Side-chain changes in a minibinder for a Vibrio AMP-binding protein

The target is an AMP-binding protein from Vibrio, possibly just one domain of it: MAFCVDNIAKAPWKYWAQTSPFSIALKTSTEVLNWQQLSKRIDQYTHYLNDLGVTRGDVLTLVGKNQVETLLFYLASKQLGALAALTMEQPLDKLQGKLATLYRPDPTRFIWFSQECASTFSEHDIQKLKATLLSPPVV

The starting design is a 63-residue minibinder: SRDIYIVIELDSNGKITIHAKNDDGELVAEVTYDSNGDDDDDEDDEDWLKIIALFLEYFAFRR

Folding the sequences together gives this model.
């Protein structure tokens, strides 16, 4: 079974990217994207995750308040067949416990922290999570 | 024809609202997900973003 981007199940946002590319798709406090732009951003995130080796059954943990990157990582993970786990910011020891219970045996684990909690953990603290830290790909 | 126009809104507190309107401008569906600002039990709603993807699939396939 192949897990590359070209074999991902249908991506429904591409329907609007093809039929209404310039209609507004996403509004945030800082940006407005049409469907063409949103679809391109999702593709960029999918490519980034694929280059990191994200495949079916791997786990992405998305920590903190929802922001644009949360949505993009989530939709990109669905294209790759990875599992996205969303959780709120919490102390490191509680987060370690959740990560231990959320992962299936022997998955590759990835983690991303929203802007609200990016300064909460040092690099040393993050290394204790035994997960690859994700960074949003270039805008 | 029944074109559906979907807009996703995300506010600075992490609240997500998804609007679906038809050609006439009528709201046919709206879903709002809050990051649970008053939720003091630390429960994550790990499936709420999944609903965004399902919402998009639903309207794409209904056409």
């Amino acid at each position: 079974m192949a897990f590359c981007v070209d074999n991902i199940a249908k991506a429904p946002w591409k329907y609007w990217a093809q039929t209404s590319p310039f209609s507004i798709a996403l509004k945030t406090s800082t940006e407005v994207l049409n469907w063409q732009q949103l679809s391109k951003r999702i593709d960029q995130y999918t490519h980034y995750l694929n280059d990191l080796g994200v495949t079916r059954g791997d786990v992405l943990t998305l920590v903190g308040k929802n922001q644009v990157e949360t949505l993009l990582f989530y939709l990109a993970s669905k294209q790759l067949g990875a599992l996205a786990a969303l959780t709120m910011e919490q102390p490191l020891d509680k987060l370690q416990g959740k990560l231990a219970t959320l992962y299936r045996p022997d998955p590759t684990r990835f983690i991303w922290f929203s802007q609200e909690c990016a300064s909460t953990f040092s690099e040393h603290d993050i290394q204790k999570l035994k997960a690859t830290l994700l960074s949003p790909p270039v805008v | 024809s029944r074109d559906i126009y979907i807009v996703i809104e995300l506010d600075s507190n992490g609240k997500i609202t998804i609007h679906a309107k038809n050609d006439d401008g009528e709201l046919v569906a709206e879903v709002t997900y809050d990051s649970n600002g008053d939720d003091d039990d630390d429960e994550d709603d790990e499936d709420w973003l999944k609903i965004i993807a399902l919402f998009l699939e639903y309207f794409a396939f209904r056409r």

Everything said here about structure and binding comes from computation, not measurement. The binder's first strand pairs with a target strand, Ile8 and Leu10 making backbone hydrogen bonds in the Ala25 to Lys27 stretch. Its helix runs from target Leu86 and Tyr74 to Pro12, Tyr15 and Trp16. Every substitution is made in the binder, on the current lead, which is initially the starting design.

Variant 1. With I4V+F59E in place, the binder is predicted to underperform the current lead. Ile4 originally hydrogen-bonds through its backbone to target Trp16, and Phe59 rests against that residue. The variant cannot be placed reliably, so its contacts are unknown. A charge beside the indole ring may be unfavorable, but neither substitution is tested alone.

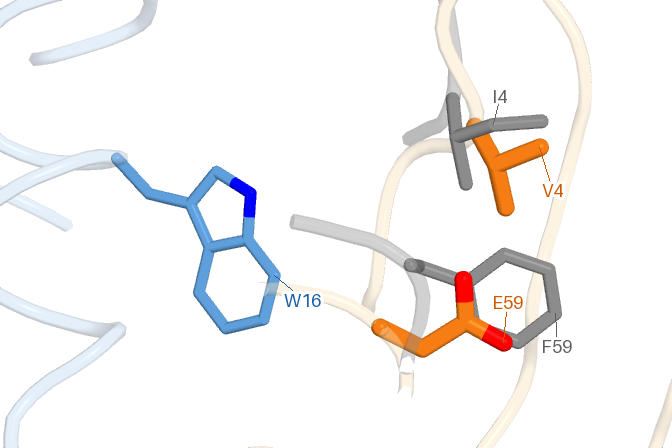
I4V+F59E near target Trp16, with old side chains gray, new ones orange and target residues blue. The close-ups each come from a single predicted structure, whose polar contacts are dashed; the discussion ignores those that don't recur across predictions.

Variant 2. Relative to the current lead, L10Y+I16M+L56P greatly weakens the predicted association, leaving no dependable binding geometry. In the lead, Leu10 fits among target Thr28, Asn66, Gln67 and Val68, Ile16 meets Asn66, and Leu56 covers Pro12 and Trp16. Tyrosine may crowd the first site, and proline, lacking an amide hydrogen, may break the helix.

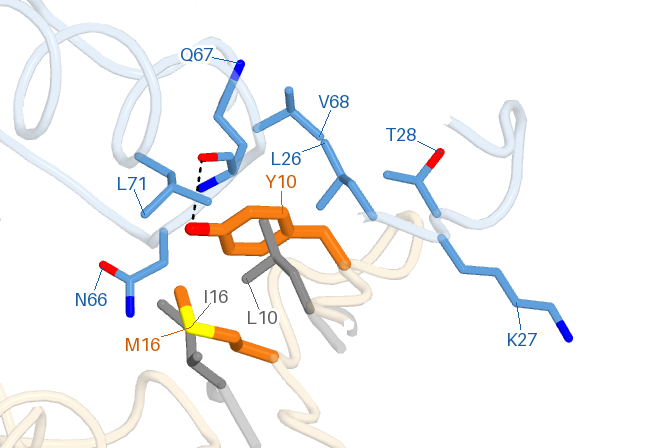
L10Y and I16M with target Thr28, Asn66, Gln67 and Val68.

Variant 3. After V7L, the modelled complex holds about as well as before. Leucine lies against target Ile24 and Lys27 just as valine does, so the extra carbon seems to find nothing useful. Val7 stays.

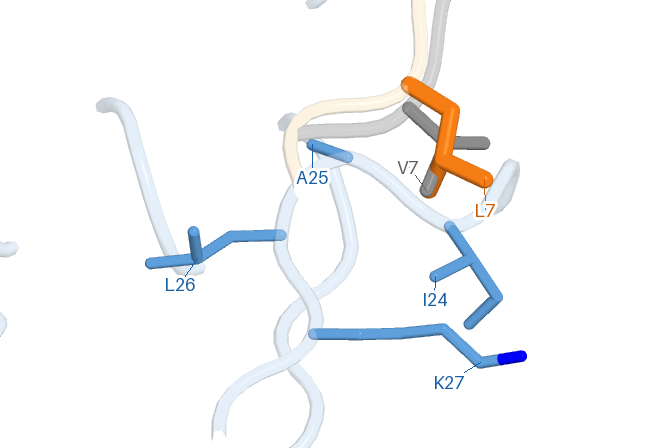
V7L beside target Ile24 and Lys27.

Variant 4. The D38Y+L49I variant's predicted grip is tighter, and it becomes the current lead. Ile49 retains leucine's contacts with target Tyr74 and Leu86, and its backbone takes over the hydrogen bond to Tyr74 from binder Lys50. Tyr38 grazes target Met88, whereas aspartate has no lasting partner. Either change could account for the gain.

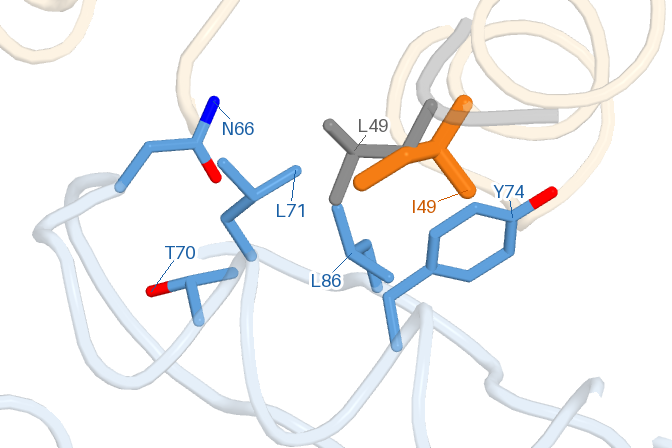
L49I with target Leu71, Tyr74 and Leu86.

Variant 5. With I6P in place, the binder is expected to outbind the current lead, and the proline is kept. Like isoleucine, it touches target Trp16 and Trp35, so the contacts alone do not explain the gain. Its ring may suit these aromatic faces or fix the strand's backbone in a useful shape.

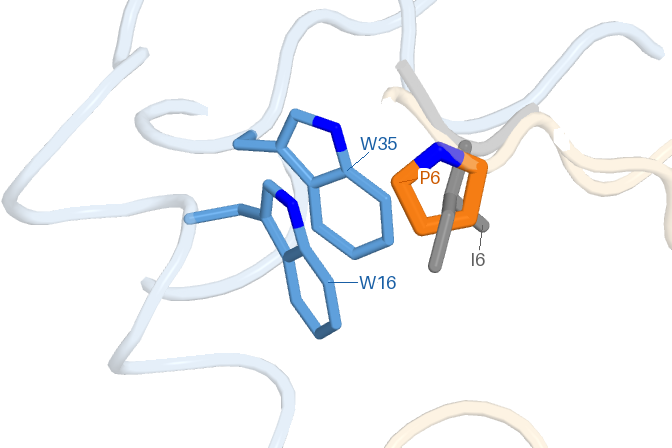
I6P with target Trp16 and Trp35.

Variant 6. Relative to the current lead, L10I+I18L+A53I strengthens the predicted association, and all three are carried forward. Ala53 reaches only target Lys78, while Ile53 also reaches Pro12, Trp13 and Leu75, plausibly filling a hydrophobic hollow. Ile10 preserves the strand pairing and trades target Asn66 for Leu26. Position 18 stays off the interface. Elsewhere, binder Asp42 gains a hydrogen bond to target Thr87 and a salt bridge to Lys98. No substitution can be credited individually.

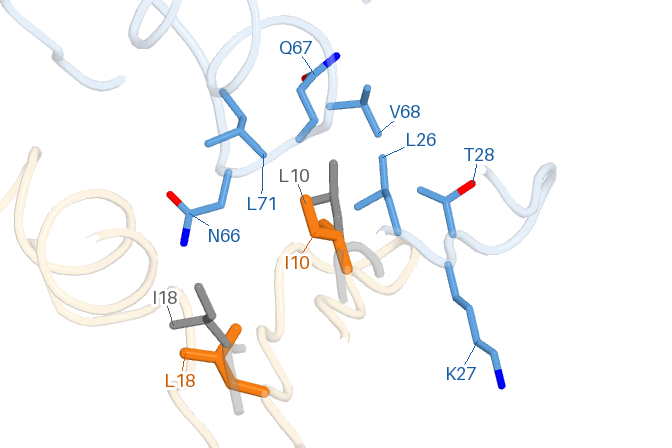
L10I and I18L with target Leu26, Lys27, Gln67 and Val68.

Variant 7. Owing to I10Q+I49F, the modelled complex weakens, and the pair is dropped. Gln10 hydrogen-bonds to the backbone of target Val68 but gives up isoleucine's contact with Leu26. Phe49 spreads onto target Asn66, Thr70 and Leu86, while binder Trp48 loses its hydrogen bond to Asn66. A polar group in a greasy site, or crowding between aromatic neighbors, could be responsible.

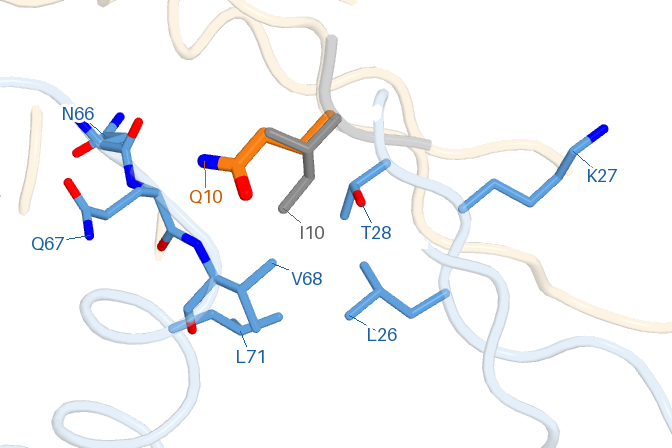
I10Q with target Leu26, Gln67 and Val68.

Variant 8. The L54R+A60R variant's computed grip is essentially unchanged, so the lead stands. Position 54 does not engage the target. Arg60 stays against target Tyr15 and adds hydrogen bonds to it and to the Lys10 backbone, but loses alanine's contact with Trp16. Binder Asp42 also lets go of its partners, so gains and losses may cancel.

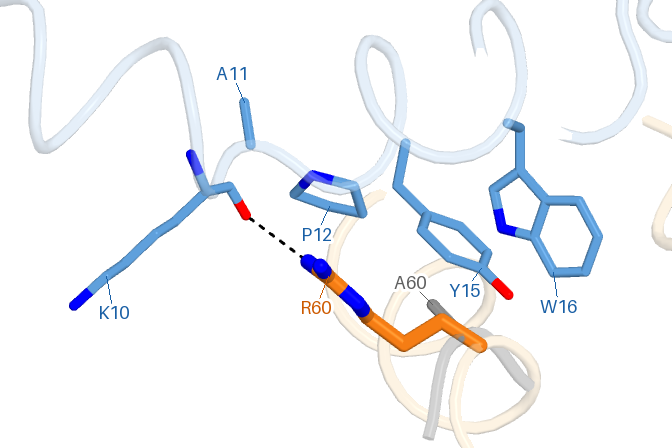
A60R with target Lys10, Tyr15 and Trp16.

Variant 9. With S12D in place, the binder is predicted to match the current lead. Serine only brushes target Ser29, whereas aspartate hydrogen-bonds to it and, through its backbone, to Lys65. Such loop bonds may merely replace bonds to water. Ser12 stays.

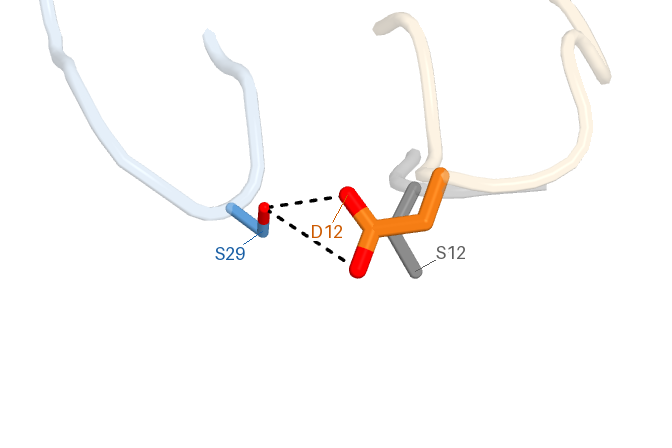
S12D beside target Ser29.

Variant 10. Relative to the current lead, L54R alone hardly alters the predicted association and is not kept. Neither side chain has a steady target partner. Binder Asp42 again leaves target Thr87 and Lys98, suggesting that its salt bridge is dispensable.

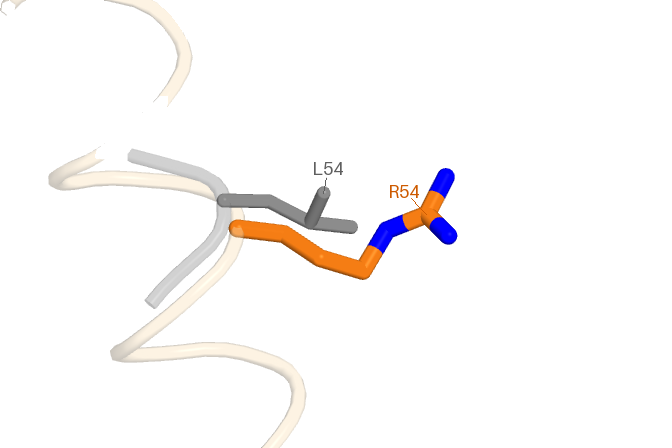
L54R, with no target residue near enough to draw.

Variant 11. With P6V+E46M, the modelled complex weakens, and the lead is unchanged. Val6 touches target Trp16 and adds Trp35, but lacks proline's rigidity, a possible cost given variant 5. Glu46 lies against target Tyr74 and Leu86 and hydrogen-bonds to the Leu86 backbone. Methionine cannot reproduce that bond and only skims Leu86, so both changes may contribute.

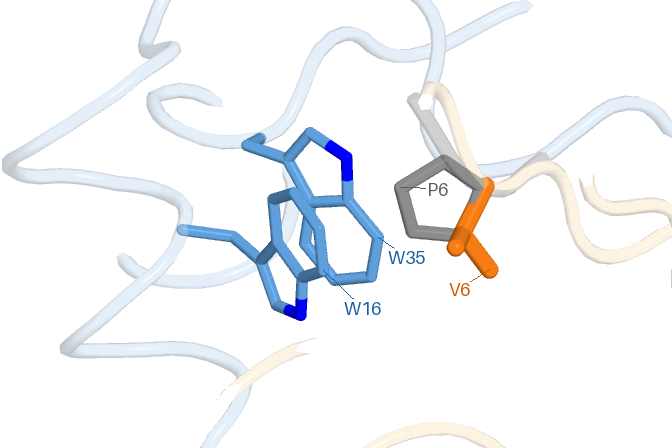
P6V with target Trp16 and Trp35.

Variant 12. The D34P+E57A variant's expected grip is about as tight as before, and it is set aside. Position 34 makes no lasting target contact. Ala57 still meets target Pro12, suggesting that glutamate's charge adds little there.

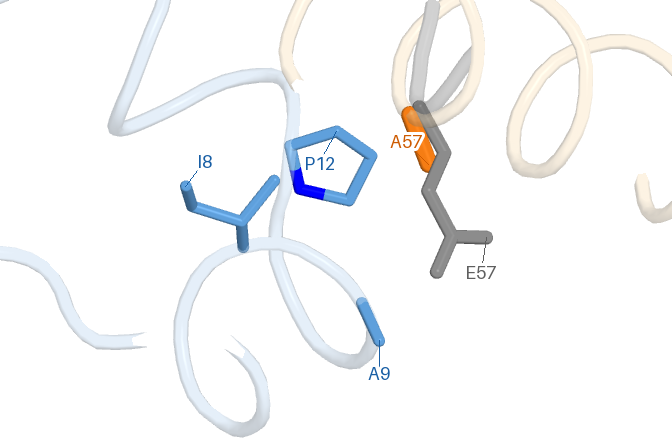
E57A near target Ile8, Ala9 and Pro12.

Variant 13. With I8L+D42R+E46Y in place, the binder is predicted to underperform the current lead, which is retained. Leu8 preserves the strand pairing and the contact with target Leu26. Arg42 and Tyr46, however, lose their predecessors' hold on target Tyr74, Leu86, Thr87 and Lys98. Arginine may be repelled by Lys98, and, as in variant 11, replacing Glu46 accompanies a decline.

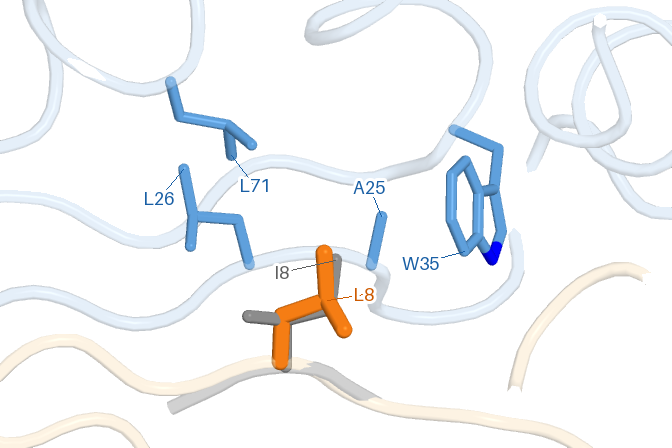
I8L with target Ala25, Leu26 and Leu71.

Variant 14. Relative to the current lead, D24N leaves the computed association much the same and is not adopted. This loop position has no steady target contact, charged or neutral.

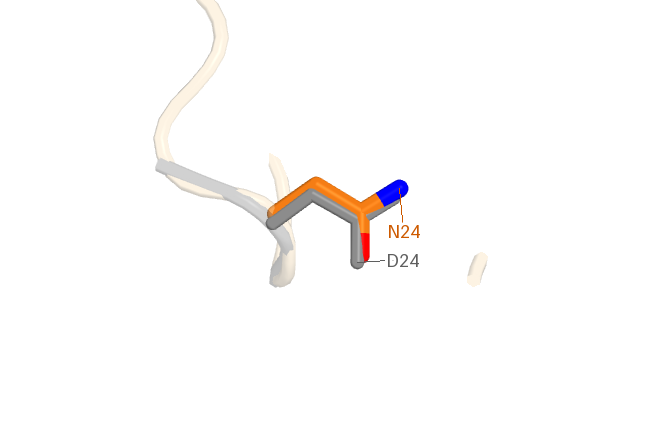
D24N, with no target residue within drawing range.

Variant 15. After F59A+A60R, the modelled complex holds as before, so the lead stays. Ala59 still touches target Trp16, and Arg60, like alanine, meets Tyr15 and Trp16. The phenyl ring thus seems unnecessary here, so its loss alone may not explain variant 1.

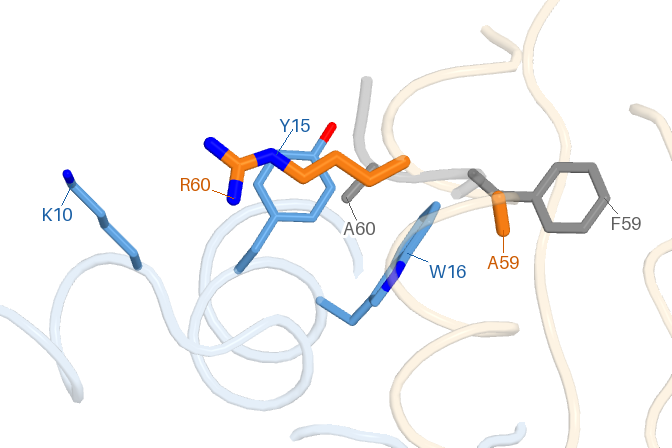
F59A+A60R with target Tyr15 and Trp16.

Variant 16. The Y5E+V7T variant's predicted grip is neither tighter nor looser, and neither substitution is kept. Glu5 replaces tyrosine's contact with target Ser20 with hydrogen bonds to Ser20 and Ser23. Thr7 stays against target Ile24 and bonds to its backbone, but leaves Lys27. Polar contacts apparently serve as well as nonpolar ones here.

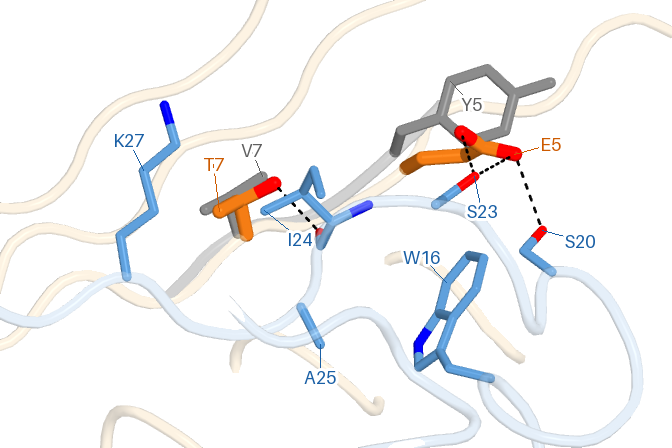
Y5E+V7T with target Ser20, Ser23, Ile24 and Lys27.

Variant 17. With W48N+I49Y+R62V in place, the binder is expected to match the current lead, which stands. Asn48 abandons tryptophan's contacts with target Asn66, Thr70, Leu71 and Leu86, but Tyr49 takes them over, including the hydrogen bond to Asn66. Position 62 stays uninvolved. Together with variant 7, this suggests that one large ring suffices for this patch and can come from either position.

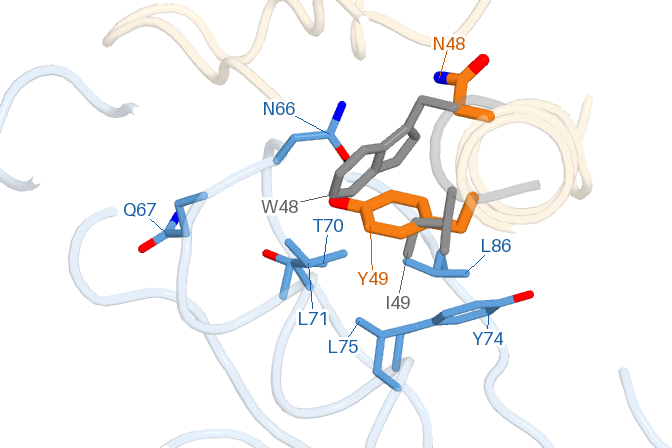
W48N and I49Y with target Asn66, Thr70, Leu71, Tyr74 and Leu86.

Variant 18. Relative to the current lead, S12D+Y38E+K50N makes no clear difference to the predicted association and is not kept. Asp12 again hydrogen-bonds to target Ser29, Glu38 loses tyrosine's contact with Met88, and Asn50, like lysine, only grazes Tyr74. Tyr38 therefore seems inessential in this setting.

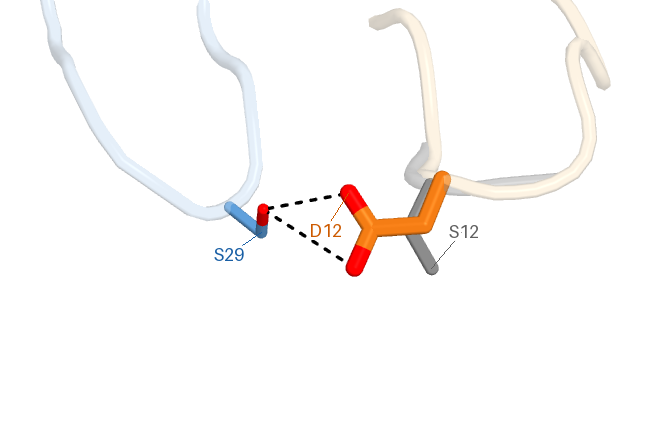
S12D next to target Ser29.

The best design overall is variant 6, carrying I6P+L10I+I18L+D38Y+L49I+A53I. It has a confidently modelled interface and is predicted to bind far better than the starting design: SRDIYPVIEIDSNGKITLHAKNDDGELVAEVTYDSNGYDDDDEDDEDWIKIIILFLEYFAFRR

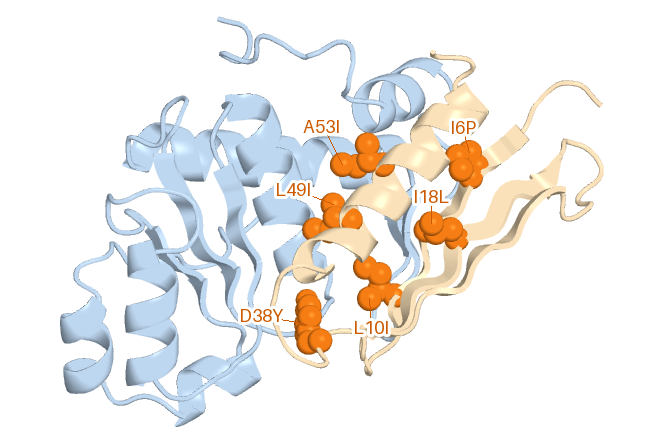
The final complex, with the target pale blue, the binder pale orange and side chains changed from the start as orange spheres.

For this target, the predictions favor a strand that pairs with target Ala25 and Lys27, with aliphatic side chains at binder positions 8 and 10 against target Leu26 and Val68. Proline is preferred at binder position 6, beside target Trp16, and is the only gain traced to a single substitution.

Along the helix, the predictions favor nonpolar cover: Ile49 against target Leu71 and Tyr74, Ile53 among Pro12, Trp13 and Leu75, and Leu56 over Trp16. One large aromatic residue at binder position 48 or 49 can cover target Asn66, Thr70 and Leu86, and binder Glu46 is worth keeping beside Leu86. Extra hydrogen bonds from binder positions 5, 7, 12 and 60 bring no predicted gain.

The choices to avoid, each tested only in combination, are tyrosine or glutamine at binder position 10, proline at 56, glutamate at 59, phenylalanine at 49 beside Trp48, replacement of Glu46, and arginine at 42 near target Lys98.